RecX is a bacterial regulator of the recombination protein RecA. The target here came from Enterobacteriaceae and may represent a single domain of the protein.

Target sequence: MPAVPQKVMGPARIRQELNQKGISREATEKAMRECDIDWCALARDQATRKYGEPLPTVFSEKVKIQRFLLYRGYLMEDIQDIWRNFAD

The starting design was an 85-residue minibinder: LSRRALRRLVRRAANNSSATVREIVREIRRAARNRADFAAAIARLLISLLVRLGPTRRTRRMIDAFFRMVREEEEEEEEEEEEEA

The two are predicted to dock like this:
Amino acid sequence: MPAVPQKVMGPARIRQELNQKGISREATEKAMRECDIDWCALARDQATRKYGEPLPTVFSEKVKIQRFLLYRGYLMEDIQDIWRNFAD
Amino acid sequence: LSRRALRRLVRRAANNSSATVREIVREIRRAARNRADFAAAIARLLISLLVRLGPTRRTRRMIDAFFRMVREEEEEEEEEEEEEA
């Protein structure tokens, strides 16, 4: 497999990009449902590429990482789960 | 459009020329059951390209090429229908 690119946009930014190019919201939403992309896994990968492994669990660092991922277009529902294995 | 078929098309697009873009669009059009499925399949391809290749200038130019090709195919179909009428 080729290496994952350094920067991967989250679903909100991708929706924005496609809508700006003229793809209807309906087609984009159907495509998102059918793509079977694990956005949480991508968000975790983006965070670990920038902040290292293991991801910090200190509250101030978590907030910083969440803001970074929100800026990249990831949804909070996916972001909150990037620490799931640590919380359990 | 199956997940395996989509992966194959994404890899072809990642290595592409403009002729490959046209062939991929036509392949998706032939596989689609209706206009909604076609639009969604194009969107799936473009989402996969953005994820696989990242939001680079090259990737965005490729997306624009797909959009242009989809519009050209629709215009050609309309012209053929008008000439046949």

The site comprised a hydrophobic, largely helical patch (I14, L18, A31, M32, C35, W39), bordered by loops and by the charged residues E17, K21 and E34. The binder faced it mainly with helices 3 and 4. All structures and outcomes below were computed, and none was measured. Mutations always refer to the binder, and the parent sequence means the best design up to that point.

## Variant 1

R44→H and R60→H replaced arginines that formed salt bridges with target E34 and E17, respectively. Predicted binding was essentially unchanged, and the parent sequence stayed. H44 still lay against target E34 and C35, while H60 hydrogen-bonded to E17. Neither salt bridge seemed essential if a histidine contact remained.

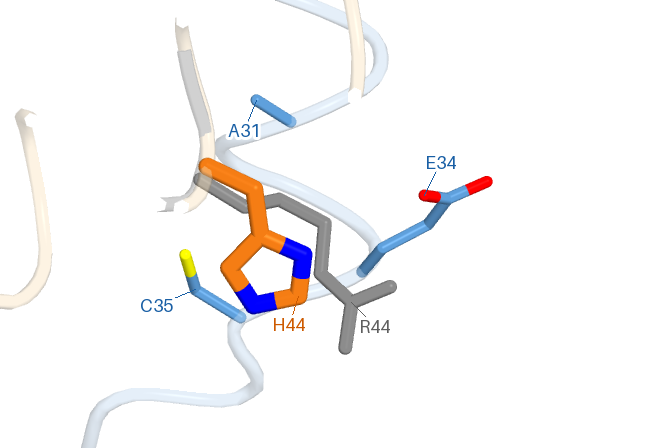
R44→H beside target A31, E34 and C35, with the old side chain gray, the new one orange and target residues blue. In every panel, a dashed line is a polar contact in that particular model; the description keeps to bonds found in a majority of the models.

## Variant 2

A39→W enlarged a residue that grazed target A27, and I47→K changed one nestled among target I14, L18, A31, M32 and C35. The predicted loss was large. No reliable complex emerged, plausibly because lysine brought a charge into a hydrophobic pocket, although the tryptophan may have contributed.

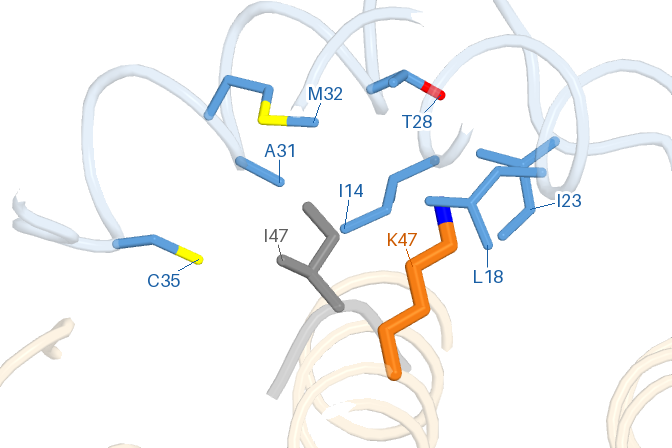
I47→K, overlaid on the parent's pose, with target I14, L18, I23, T28, A31, M32 and C35.

## Variant 3

A43→V altered a residue lightly touching target L18, I23, A27, T28 and A31, while F67→P removed a ring resting on target K21 and G22. This was a poorer predicted binder. V43 pressed against target I23 and A31, and P67 only brushed K21. Proline may have disturbed helix 4, or valine crowded a tight space.

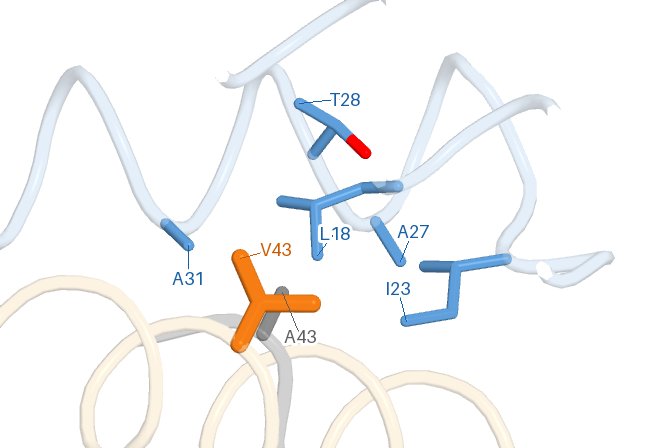
A43→V among target L18, I23, A27, T28 and A31.

## Variant 4

I47→Y changed the isoleucine seated by target L18 and M32, and R60→K shortened the salt-bridge partner of target E17. The pair was predicted to impair binding severely. The binder could not be placed with confidence. Since lysine preserved the charge, an oversized tyrosine was the likelier cause.

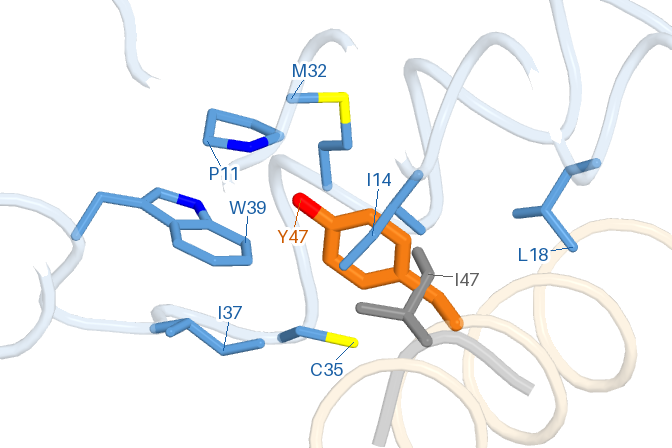
I47→Y with target P11, I14, L18, M32, C35, I37 and W39.

## Variant 5

A43→V, at the alanine near target I23 and A31, was paired with D64→N, at the aspartate that bridged to target K21. The variant was far inferior by the score. N64 kept only a hydrogen bond to K21, and binder F67 lost target G22. The weakened charge pairing probably mattered, but V43 again met target I23 and A31 and could have shared responsibility.

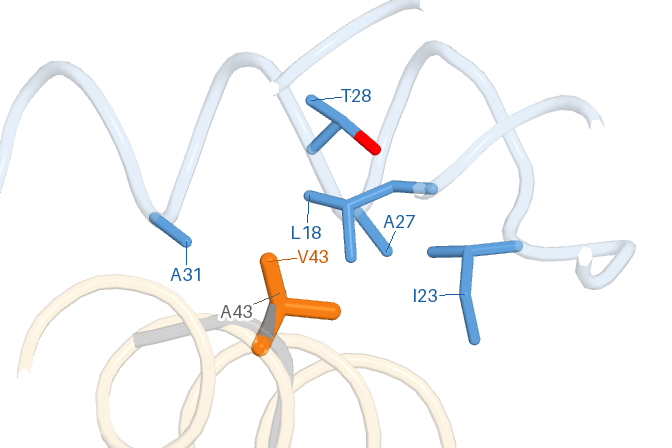
A43→V beside target L18, I23, A27, T28 and A31.

## Variant 6

L46→F enlarged a leucine contacting target L18 and I23, and G54→Q added a side chain near target P5 and K7. Predicted binding held level, so neither was kept. F46 reached target I14, E17 and L18, while Q54 met P5 and hydrogen-bonded to the Q6 backbone. Contacts lost by binder P55 and F67 may have offset these additions.

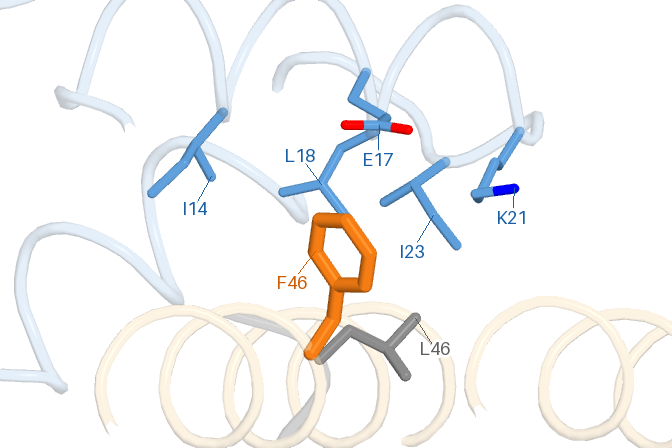
L46→F with target I14, E17, L18, K21 and I23.

## Variant 7

S48→L replaced a serine with no stable target contact, and R60→M removed the salt bridge to target E17. A predicted gain made this the new parent sequence. L48 settled against target C35, whereas M60 only skimmed E17, and binder I47 lost target I14. Extra hydrophobic coverage at position 48 was a plausible reason, though neither mutation was tested alone.

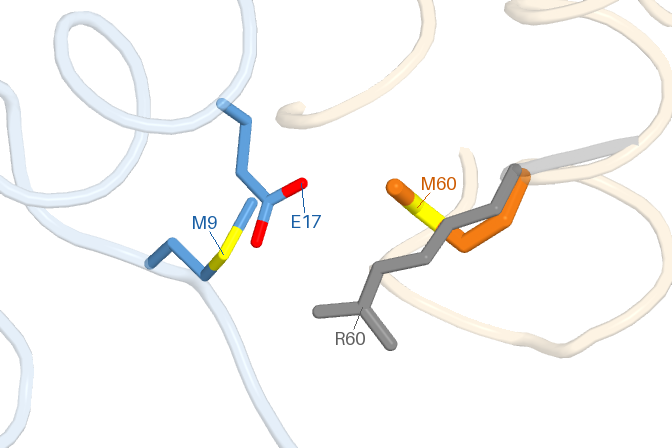
R60→M near target M9 and E17.

## Variant 8

V70→F and E74→M changed helix 4 residues that had no lasting contact with the target. They were predicted to improve binding, and both were carried forward. Neither new side chain engaged the target, but binder F67 now reached target I23. Any effect was presumably indirect, perhaps through the seating of helix 4.

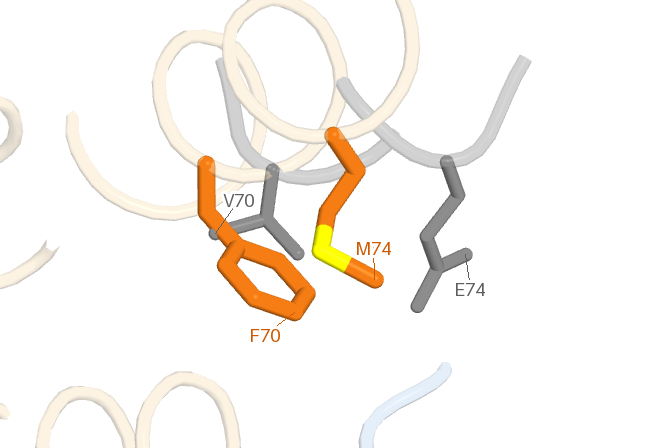
V70→F and E74→M, with no target residue close enough to be drawn.

## Variant 9

V51→I extended a valine touching target V8, W39 and L42, and F67→Y added a hydroxyl to the ring against target K21, G22 and I23. The score hardly moved, and the parent sequence was retained. Both residues kept their partners. I51 also reached target I37 as binder L48 lost it, suggesting an even exchange.

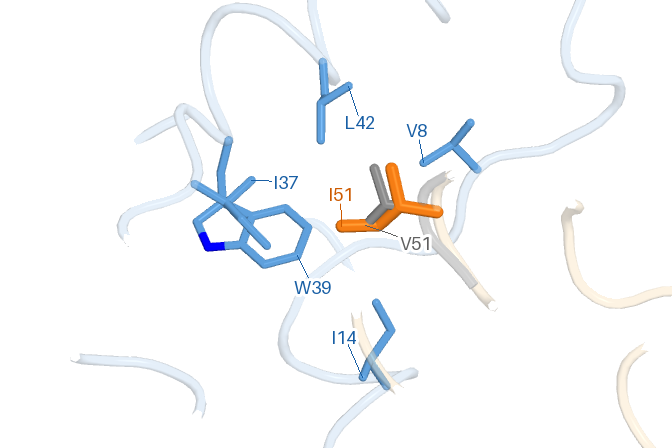
V51→I with target V8, I14, I37, W39 and L42.

## Variant 10

L46→W and L53→H replaced leucines that rested on target L18 and grazed target Q6, respectively. The result was a much poorer predicted binder. W46 contacted target L18 and K21, and H53 remained marginal. Binder L50 lost target M9 and I14, and L48 lost I37, so the bulky indole may have displaced its neighbors.

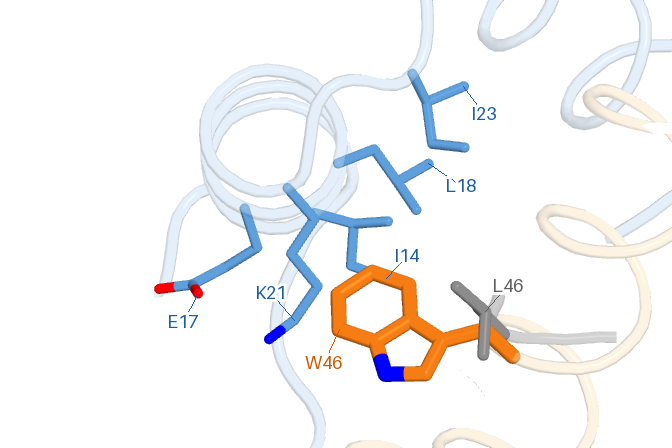
L46→W with target I14, E17, L18, K21 and I23.

## Variant 11

L48→F changed the leucine against target C35 and I37, and L53→Y the one skimming target Q6. Together they gave a predicted loss. F48 kept the same partners and Y53 merely brushed target P5, while binder R44 lost its salt bridge to target E34. The larger ring at position 48 may have nudged that nearby arginine.

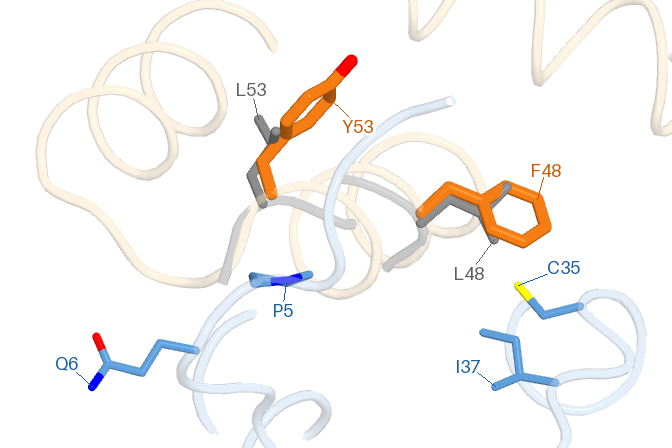
L48→F and L53→Y near target P5, Q6, C35 and I37.

## Variant 12

L46→V shortened the side chain on target L18, and G54→Y replaced a glycine close to target Q6 and K7. By the score, this variant was inferior. V46 retained L18 and Y54 lay against target P5 and Q6, but binder P55 lost target M9. That contact had also vanished in the neutral variant 6, so the contacts left the result unexplained.

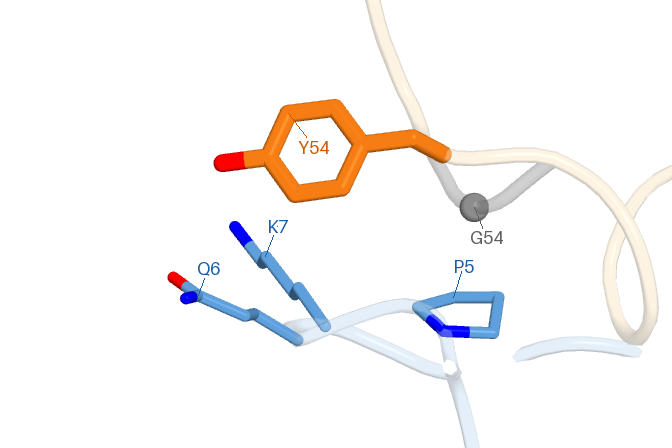
G54→Y beside target P5, Q6 and K7.

## Variant 13

A39→E lengthened the alanine near target A27, and F67→I replaced the ring on target K21, G22 and I23. This better predicted binder became the parent sequence. E39 hydrogen-bonded to the side chain and backbone of target S24 and leaned on A27. I67 kept target K21 and I23, and binder R71 gained a hydrogen bond to the K21 backbone. These polar contacts likely helped, though the two mutations were not separated.

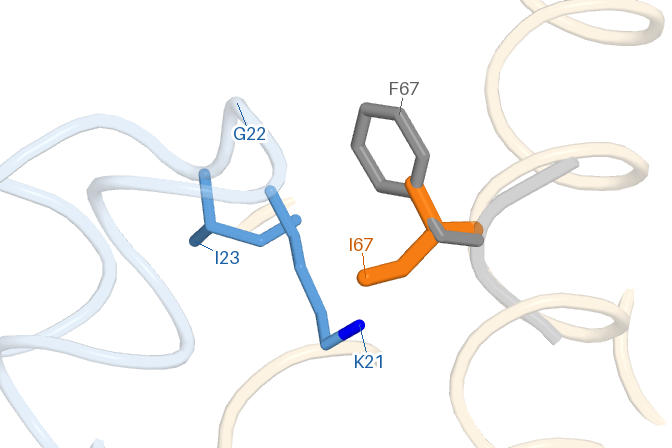
F67→I with target K21, G22 and I23.

## Variant 14

R52→F changed an arginine loosely adjoining target P2 and P5, and I67→E charged the residue against target K21 and I23. Binding was predicted to suffer. F52 stayed peripheral, while E67 kept K21 without a salt bridge and lost I23. A nonpolar side chain apparently suited position 67 better.

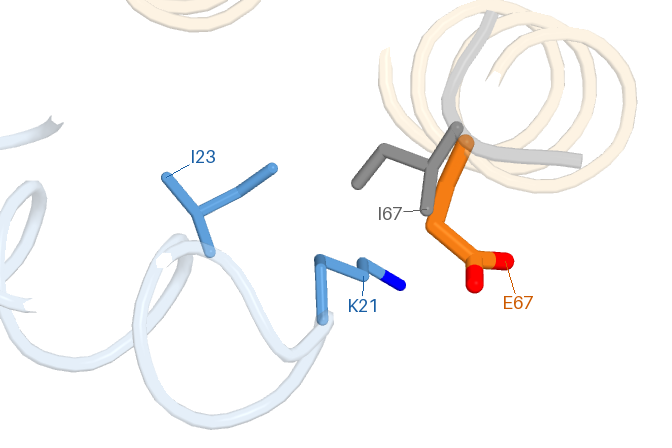
I67→E beside target K21 and I23.

## Variant 15

E39→I removed the hydrogen-bonding partner of target S24, and L53→F enlarged a residue just reaching target P5. A predicted loss followed. I39 retained only target A27, and F53 made no stable contact. The missing S24 bonds offered the simplest explanation.

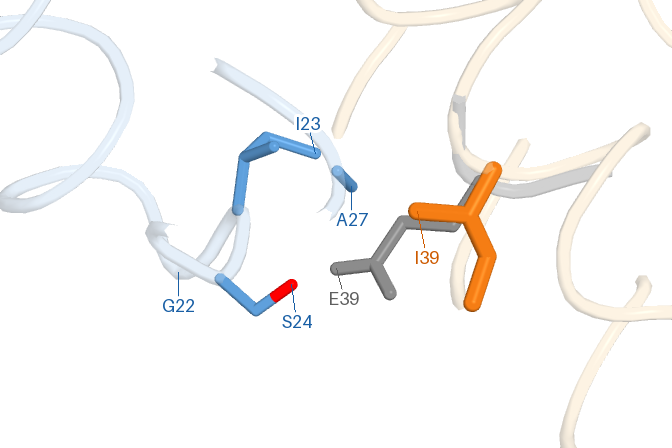
E39→I with target G22, I23, S24 and A27.

## Variant 16

L46→K and V51→A altered the residues against target L18 and W39, respectively. They were predicted to impair binding drastically. No dependable binding arrangement was found, probably because a charge entered the hydrophobic patch just as coverage of W39 was trimmed.

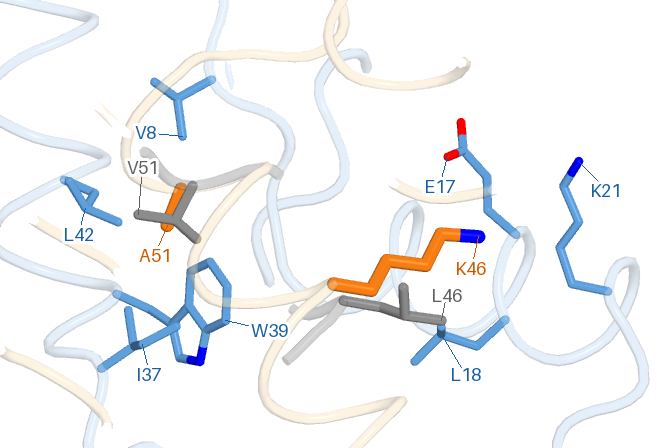
V51→A and L46→K with target V8, E17, L18, K21, I37, W39 and L42.

## Variant 17

E39→F replaced the glutamate bonded to target S24, and R44→N shortened the arginine spanning target A31, E34 and C35. The variant was a poorer predicted binder. F39 only grazed target A27, N44 kept just A31, and binder I47 and L48 both lost target C35. Removing both polar anchors may have loosened helix 3.

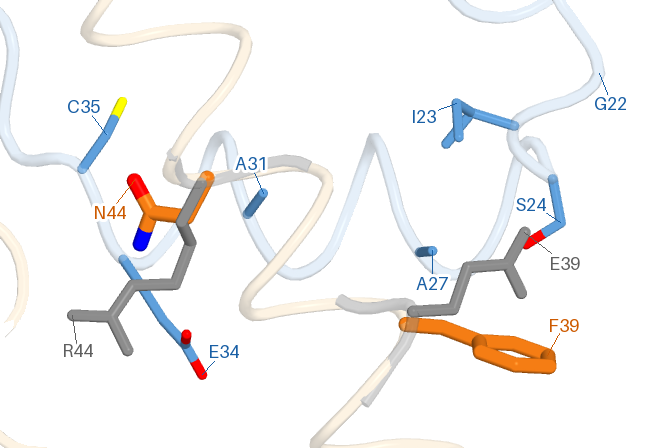
R44→N and E39→F with target G22, I23, S24, A27, A31, E34 and C35.

## The final design

Variant 13 was the best overall, carrying A39→E, S48→L, R60→M, F67→I, V70→F and E74→M. It was a far better predicted binder than the start, with a confidently modelled interface.

Final sequence: LSRRALRRLVRRAANNSSATVREIVREIRRAARNRADFEAAIARLLILLLVRLGPTRRTMRMIDAFIRMFREEMEEEEEEEEEEA

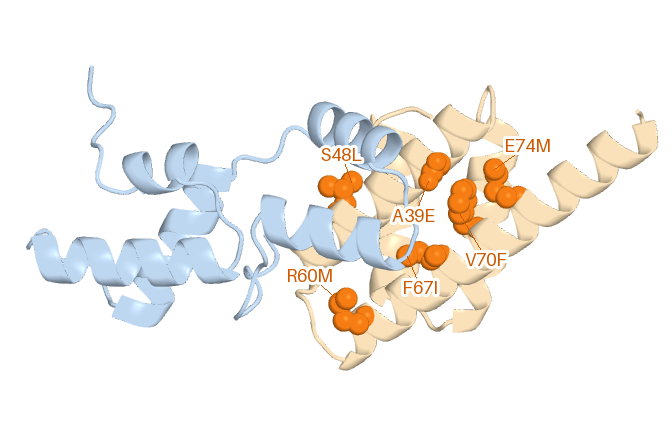
The final complex, with the target pale blue, the binder pale orange and side chains that differ from the start as orange spheres.

## What the target wanted

Because mutations came in pairs, preferences at single positions remained inferences. The predictions favored a core of medium-sized hydrophobic residues on binder helix 3: I47 among target L18, A31, M32 and C35, L46 on L18, L48 on C35, L50 on M9 and I14, and valine or isoleucine at 51 on W39. On helix 4, they favored a nonpolar residue such as I67 against target K21 and I23.

Around this core, they favored polar partners: binder E39 for target S24, R44 (or histidine) for target E34, and D64 for target K21. The salt bridge from position 60 to target E17 appeared dispensable, and positions 70 and 74 were best as hydrophobic residues despite lying off the interface.

The predictions argued against lysine at 46 or 47, tryptophan or valine at 46, tyrosine at 47, valine at 43, alanine at 51, aromatic rings at 53, proline or glutamate at 67, and removal of the acidic groups at 39 and 64.